Researcher: A tryptophan stands out on one strand of this site. The target is a DUF402 domain-containing protein from unclassified Chloroflexota, and the design is a 65-residue minibinder.

Target: MQSSEEFTVHKLDFQGHEVWRYAGRVLARHASSLTLEAVFDHDDEEFFGLRLQRGDRFVETYYIDRWYNVFAIYDGEQGGLKGWYCNIARPARIEANDLFAEDLALDLIVDRRGKWWVADEAEFEALPITKDDRRRASEALTELQRLASARAGPFSAQA

Starting binder: QKKRIRLTEEEIEQMLAGDAGFLDRAAKKRGLTLDEFLDRLSAKDRFDVLQFISQQNRKKKEKEQ

How do they meet?

Modeller: All structures and outcomes here are computed, with no experiment behind them. The tryptophan, target W20, touches the binder's first and fourth helices. The fourth also reaches an aromatic pocket formed by target F47, F58, F71 and Y85, along with several acidic residues.

Researcher: Is A43→N + R46→K + L50→N better, worse or equivalent?

Modeller: Far worse, by prediction. In the fourth helix, binder A43 touches target F48 and D120, R46 forms a salt bridge with target E45, and L50 rests against that glutamate. The variant cannot be placed reliably, so its contacts offer no explanation.

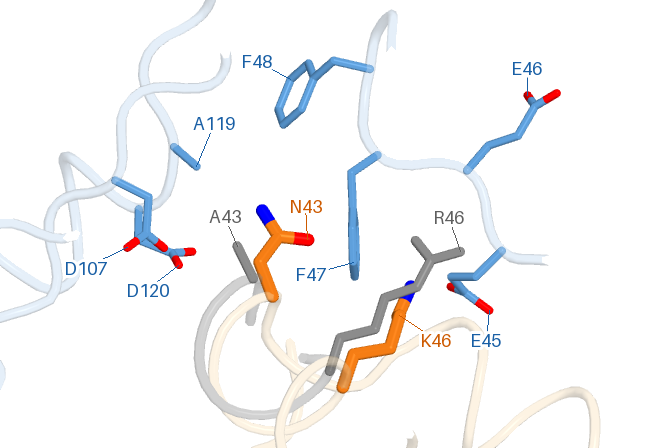
A43→N and R46→K, old side chains gray and new ones orange, with target E45, F48 and D120 in blue. Only one of the repeated predictions is pictured each time, with dashes for its possible hydrogen bonds; the discussion ignores those that don't recur across predictions.

Researcher: What does D48→S + S54→T + N57→Q do to binding strength?

Modeller: Predicted strength decreases. Binder S48 trades a salt bridge with target K11 for a hydrogen bond. T54 keeps its hydrogen bond to the target D41 backbone, but Q57 loses its own, and binder K61 loses its salt bridge to D41. Any of these could contribute.

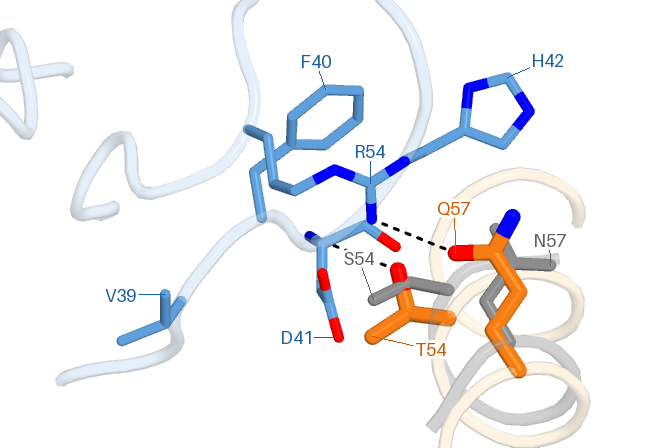
S54→T and N57→Q near target D41, H42 and R54.

Researcher: L50→Q and the running best bind about equally: true or false?

Modeller: False; the variant is predicted to bind worse. Leucine lies against target E45, while glutamine hydrogen-bonds to both E45 and H42. Those bonds may not repay the cost of taking an amide out of water.

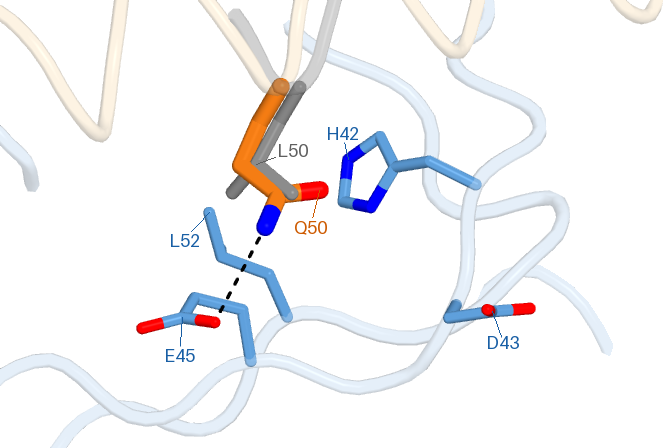
L50→Q with target H42, E45 and L52.

Researcher: How does S42→R + L50→A + S54→L rate?

Modeller: As a far worse binder in the prediction. Binder S42, in a loop, only grazes target D120 and E123. Alanine shortens the side chain beside target E45, and leucine removes the hydroxyl near target D41. No dependable pose emerges to separate their effects.

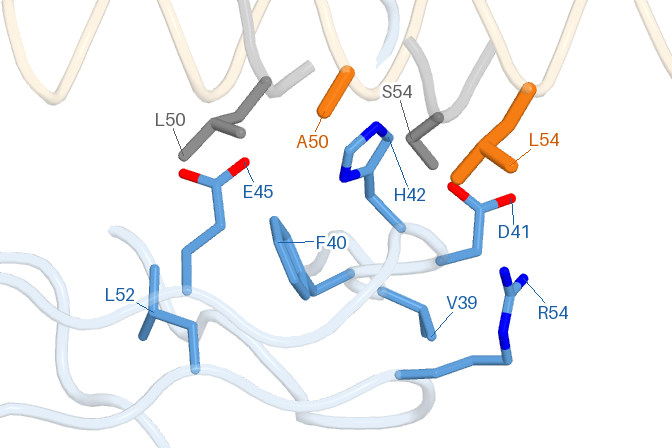
S54→L and L50→A near target F40, D41 and E45.

Researcher: What is the impact of L16→Y + R46→S + K61→F?

Modeller: Computed binding strength falls sharply. Binder L16, in the first helix, touches target V19 and W20, while R46 and K61 pair with target E45 and D41. Both positive charges go, but the variant's placement is uncertain, as is the cause.

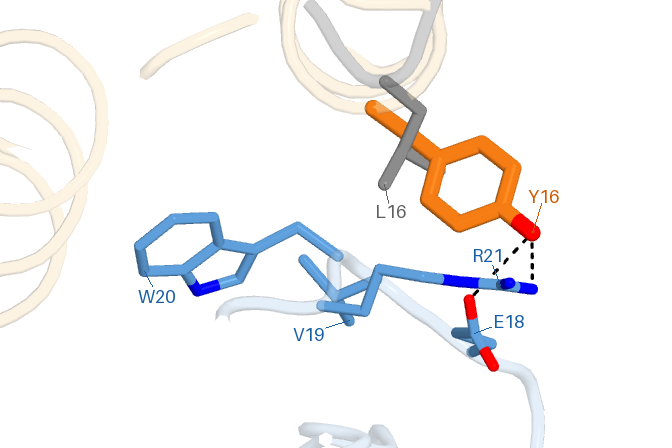
L16→Y beside target E18, V19, W20 and R21.

Researcher: Is it true that A43→V binds about as well as the running best?

Modeller: True, as modelled. Valine keeps the contact with target F48 and the backbone hydrogen bond to D120, and also reaches target F47 and A119. A small branched group apparently fits without benefit, so alanine stays.

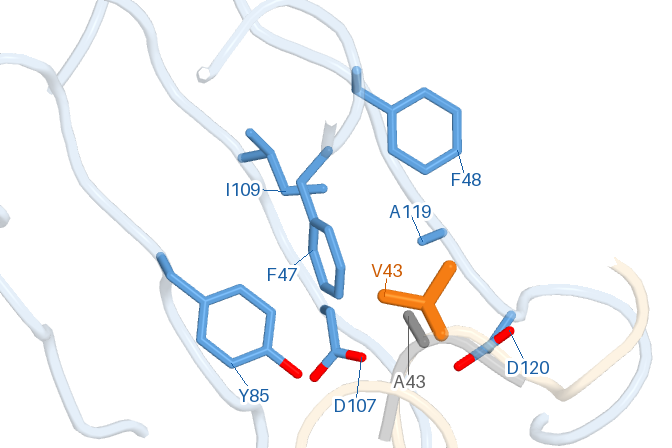
A43→V among target F47, F48, A119 and D120.

Researcher: Is L16→F better, worse or equivalent?

Modeller: Worse, by prediction. The ring touches target E18 and R21 in place of leucine's partners, V19 and W20. Leaving that hydrophobic pair probably costs more than the new contacts return.

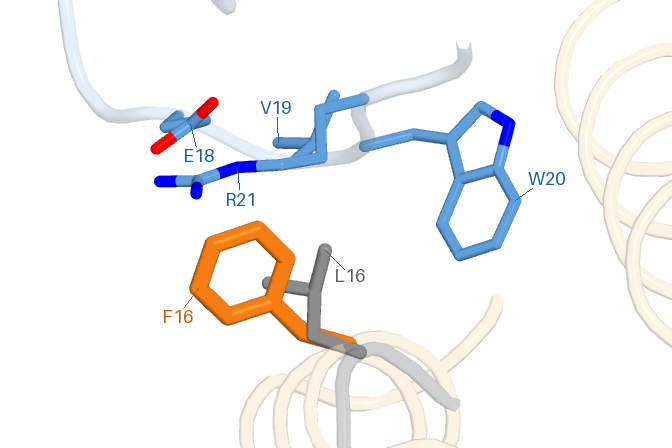
L16→F with target E18, V19, W20 and R21.

Researcher: How does L16→R + F47→L + L50→Y affect binding?

Modeller: Predicted strength is essentially unaffected. Binder R16 keeps target V19 and W20 and pairs with E18, though it nears the positive R21. Binder L47 loses target F71, while Y50 gains target F40 and L52 and hydrogen-bonds to E45. Gains and losses may cancel; the starting design remains the running best.

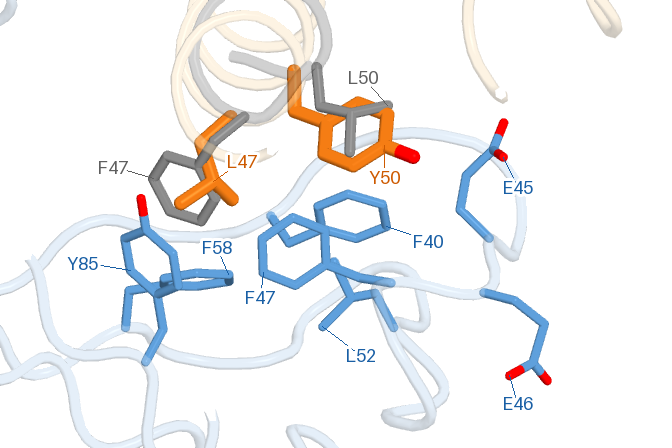
Binder F47→L and L50→Y with target F40, E45, F58 and Y85.

Researcher: L50→I + N57→L + K61→L matches the running best: true or false?

Modeller: False; it is expected to bind worse. Isoleucine reshapes the side chain beside target E45, and the leucines cannot make the polar bonds that binder N57 and K61 form with target D41. Without a trustworthy pose, those are only possible causes.

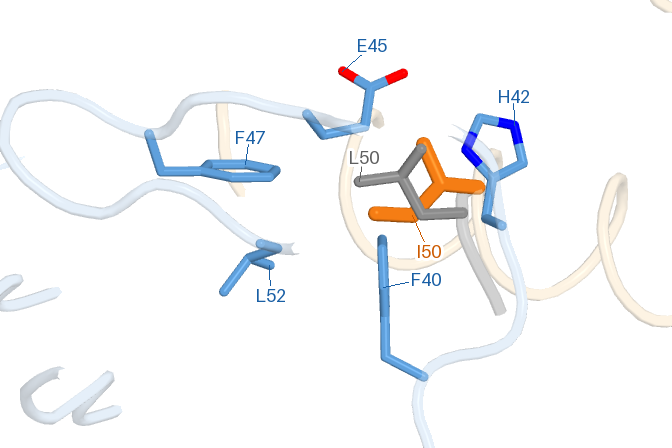
L50→I near target F40, E45 and F47.

Researcher: How would you rate S54→N?

Modeller: A worse binder, as computed. Serine sits against target D41 and hydrogen-bonds to its backbone. Asparagine may be too bulky there, although the variant's position is unresolved.

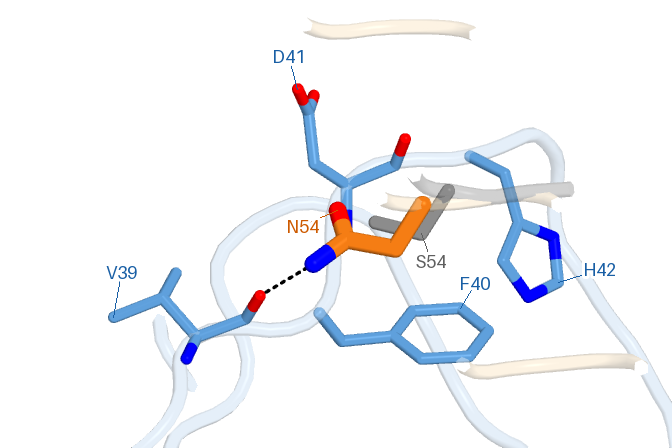
S54→N beside target V39, F40, D41 and H42.

Researcher: What does F52→I + S54→D + K61→T do?

Modeller: Predicted binding weakens greatly. The substitutions remove a ring touching target W20, put a negative charge at a position facing target D41, and remove D41's lysine partner. Each could hurt, but no reliable pose shows which does.

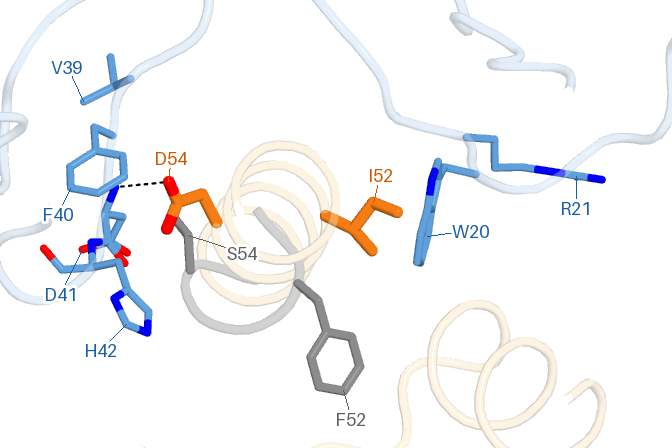
S54→D and F52→I with target W20 and D41.

Researcher: R46→Q and the running best bind about equally: true or false?

Modeller: False; the variant is predicted to bind better and becomes the running best. Glutamine gives up the salt bridge to target E45 but still touches target F47 and hydrogen-bonds to the E46 backbone. Binder R4, R6 and L50 gain contacts with target F48, E123 and F40 respectively, while K44 loses its backbone bond to target D120. That salt bridge to E45 seems dispensable.

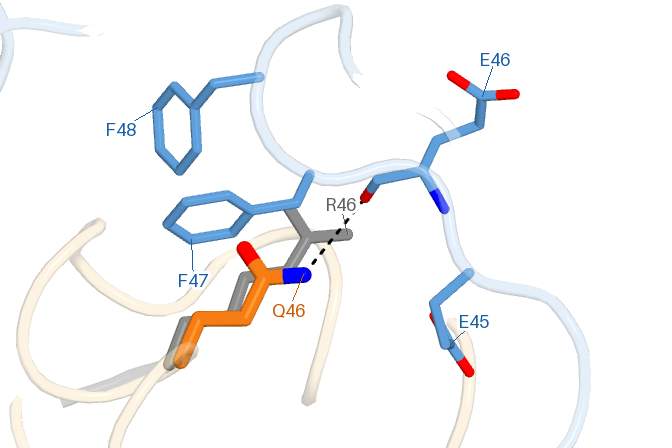
R46→Q beside target E45, E46 and F47.

Researcher: With Q46 carried forward, is S54→A better, worse or equivalent?

Modeller: Worse, by prediction. Alanine still touches target D41 but loses the hydrogen bond to its backbone, and binder L16 loses contact with target R21. Taken with the asparagine trial, this suggests the position needs both small size and a hydroxyl.

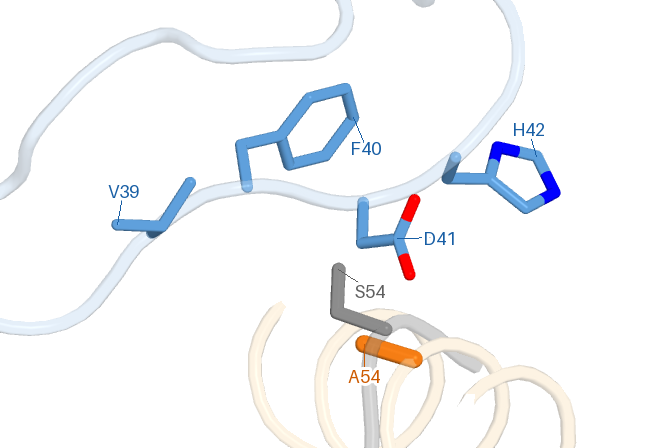
S54→A with target F40, D41 and H42.

Researcher: What is the impact of A43→D?

Modeller: Modelled binding strength drops steeply. Alanine sits by target F48 with its backbone bonded to D120. The variant has no dependable placement, but a carboxylate between aromatic and acidic neighbours would plausibly be unfavorable.

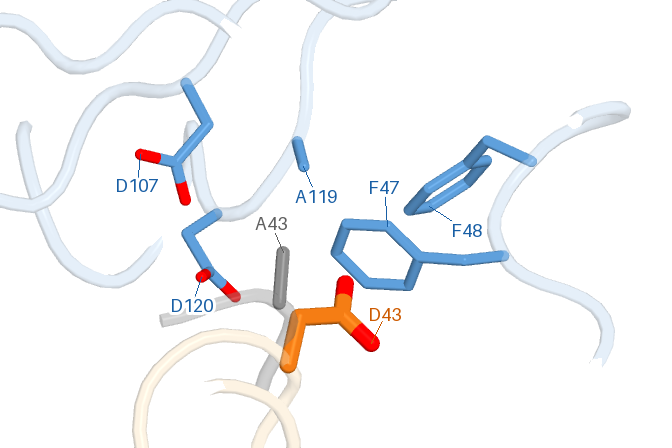
A43→D near target F48, D107 and D120.

Researcher: Is it true that A43→Q + F47→W + Q55→P equals the running best?

Modeller: No; its predicted binding is far worse. Binder A43 and the pocket residue F47 both grow, while Q55, which only brushes target W20, becomes a proline within a helix. Crowding or helix distortion could be responsible, but the pose is too uncertain to say.

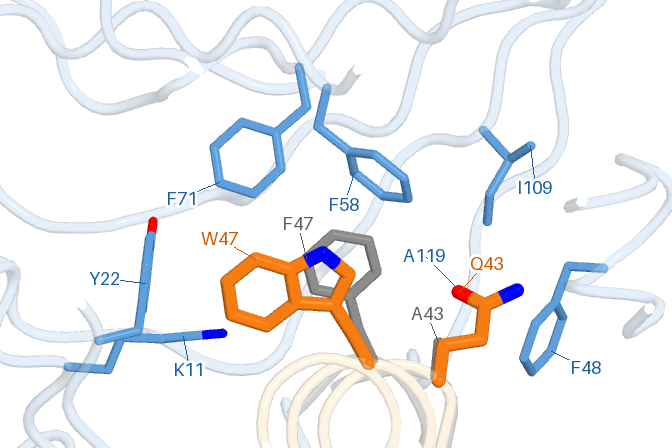
Binder F47→W and A43→Q, laid onto the earlier design's pose, with target F48, F58 and F71.

Researcher: How does A43→K rate?

Modeller: Far worse, as computed. Lysine keeps alanine's contacts and adds target F47 and A119, but binder Q46 loses its bond to the target E46 backbone, and R4 leaves target F48. Since valine is tolerated and neither charge is, this spot probably suits a compact, nonpolar group.

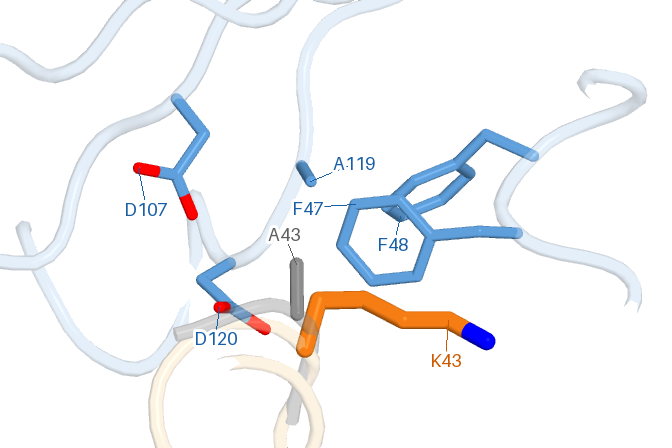
A43→K among target F47, F48, A119 and D120.

Researcher: How does I53→L affect binding?

Modeller: Predicted strength increases, and L53 joins the running best. Both side chains lie against target H42, so the differences are nearby. Binder S54 gains a hydrogen bond to the target V39 backbone and touches F40, and N57 bonds to H42, though binder L50 loses F40. Leucine may let this stretch of helix settle more closely.

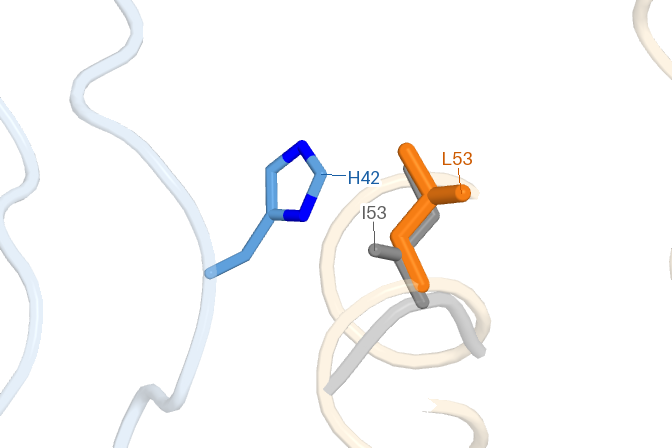
I53→L beside target H42.

Researcher: K44→R + F47→M + D48→Y binds about like the running best: true or false?

Modeller: False; it is predicted to bind better, and all three are kept. Binder R44 adds a salt bridge to target D103, which lysine merely touches. M47 retains all four aromatic pocket partners. Y48 gives up the salt bridge to target K11 but lies across K11, V19 and W20. No single substitution can take the credit.

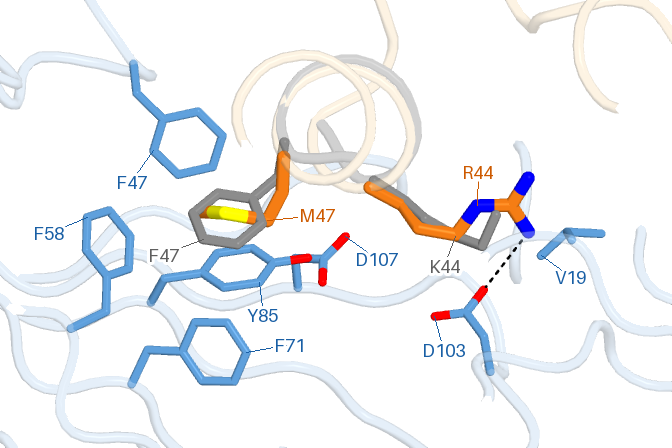
Binder F47→M and K44→R with target F58, F71, Y85 and D103.

Researcher: Is L38→V better, worse or equivalent?

Modeller: Equivalent, by prediction, so leucine stays. In the third helix, binder L38 only skims target E45, and valine makes no lasting contact. Binder L50 loses its contact with target F40 at little apparent cost.

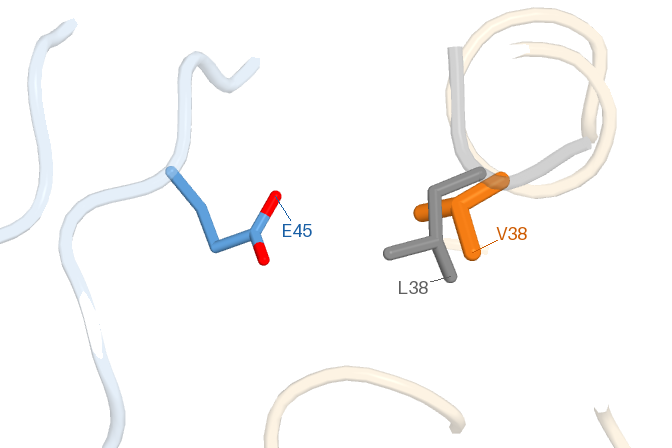
L38→V with target E45.

Researcher: Which design is best overall?

Modeller: The one carrying K44→R + R46→Q + F47→M + D48→Y + I53→L. It is predicted to bind far better than the start, with a confidently modelled interface.

Its sequence: QKKRIRLTEEEIEQMLAGDAGFLDRAAKKRGLTLDEFLDRLSARDQMYVLQFLSQQNRKKKEKEQ

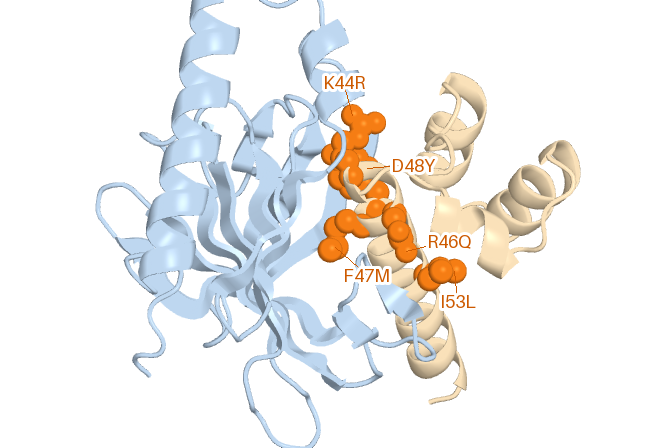
The final complex, target pale blue and binder pale orange, with side chains that differ from the start as orange spheres.

Researcher: What does this target want from a binder?

Modeller: The predictions favor a helix that combines hydrophobic packing with hydrogen bonds to the target's backbone. Binder position 47 puts a nonpolar side chain into the aromatic pocket, with methionine doing well alongside R44 and Y48. Binder M15, L16, Y48, Q51 and F52 surround target W20. Position 43 favors alanine or valine, 46 glutamine over arginine, 50 leucine over glutamine, and 53 leucine over isoleucine. Serine at 54, with N57 and K61, holds the target loop around D41.

The predictions disfavor charge at binder position 43, phenylalanine at 16, and either enlarging S54 or removing its hydroxyl. Salt bridges alone are a poor guide, since the favored design gives up those to target E45 and K11 while gaining others at D103 and E123.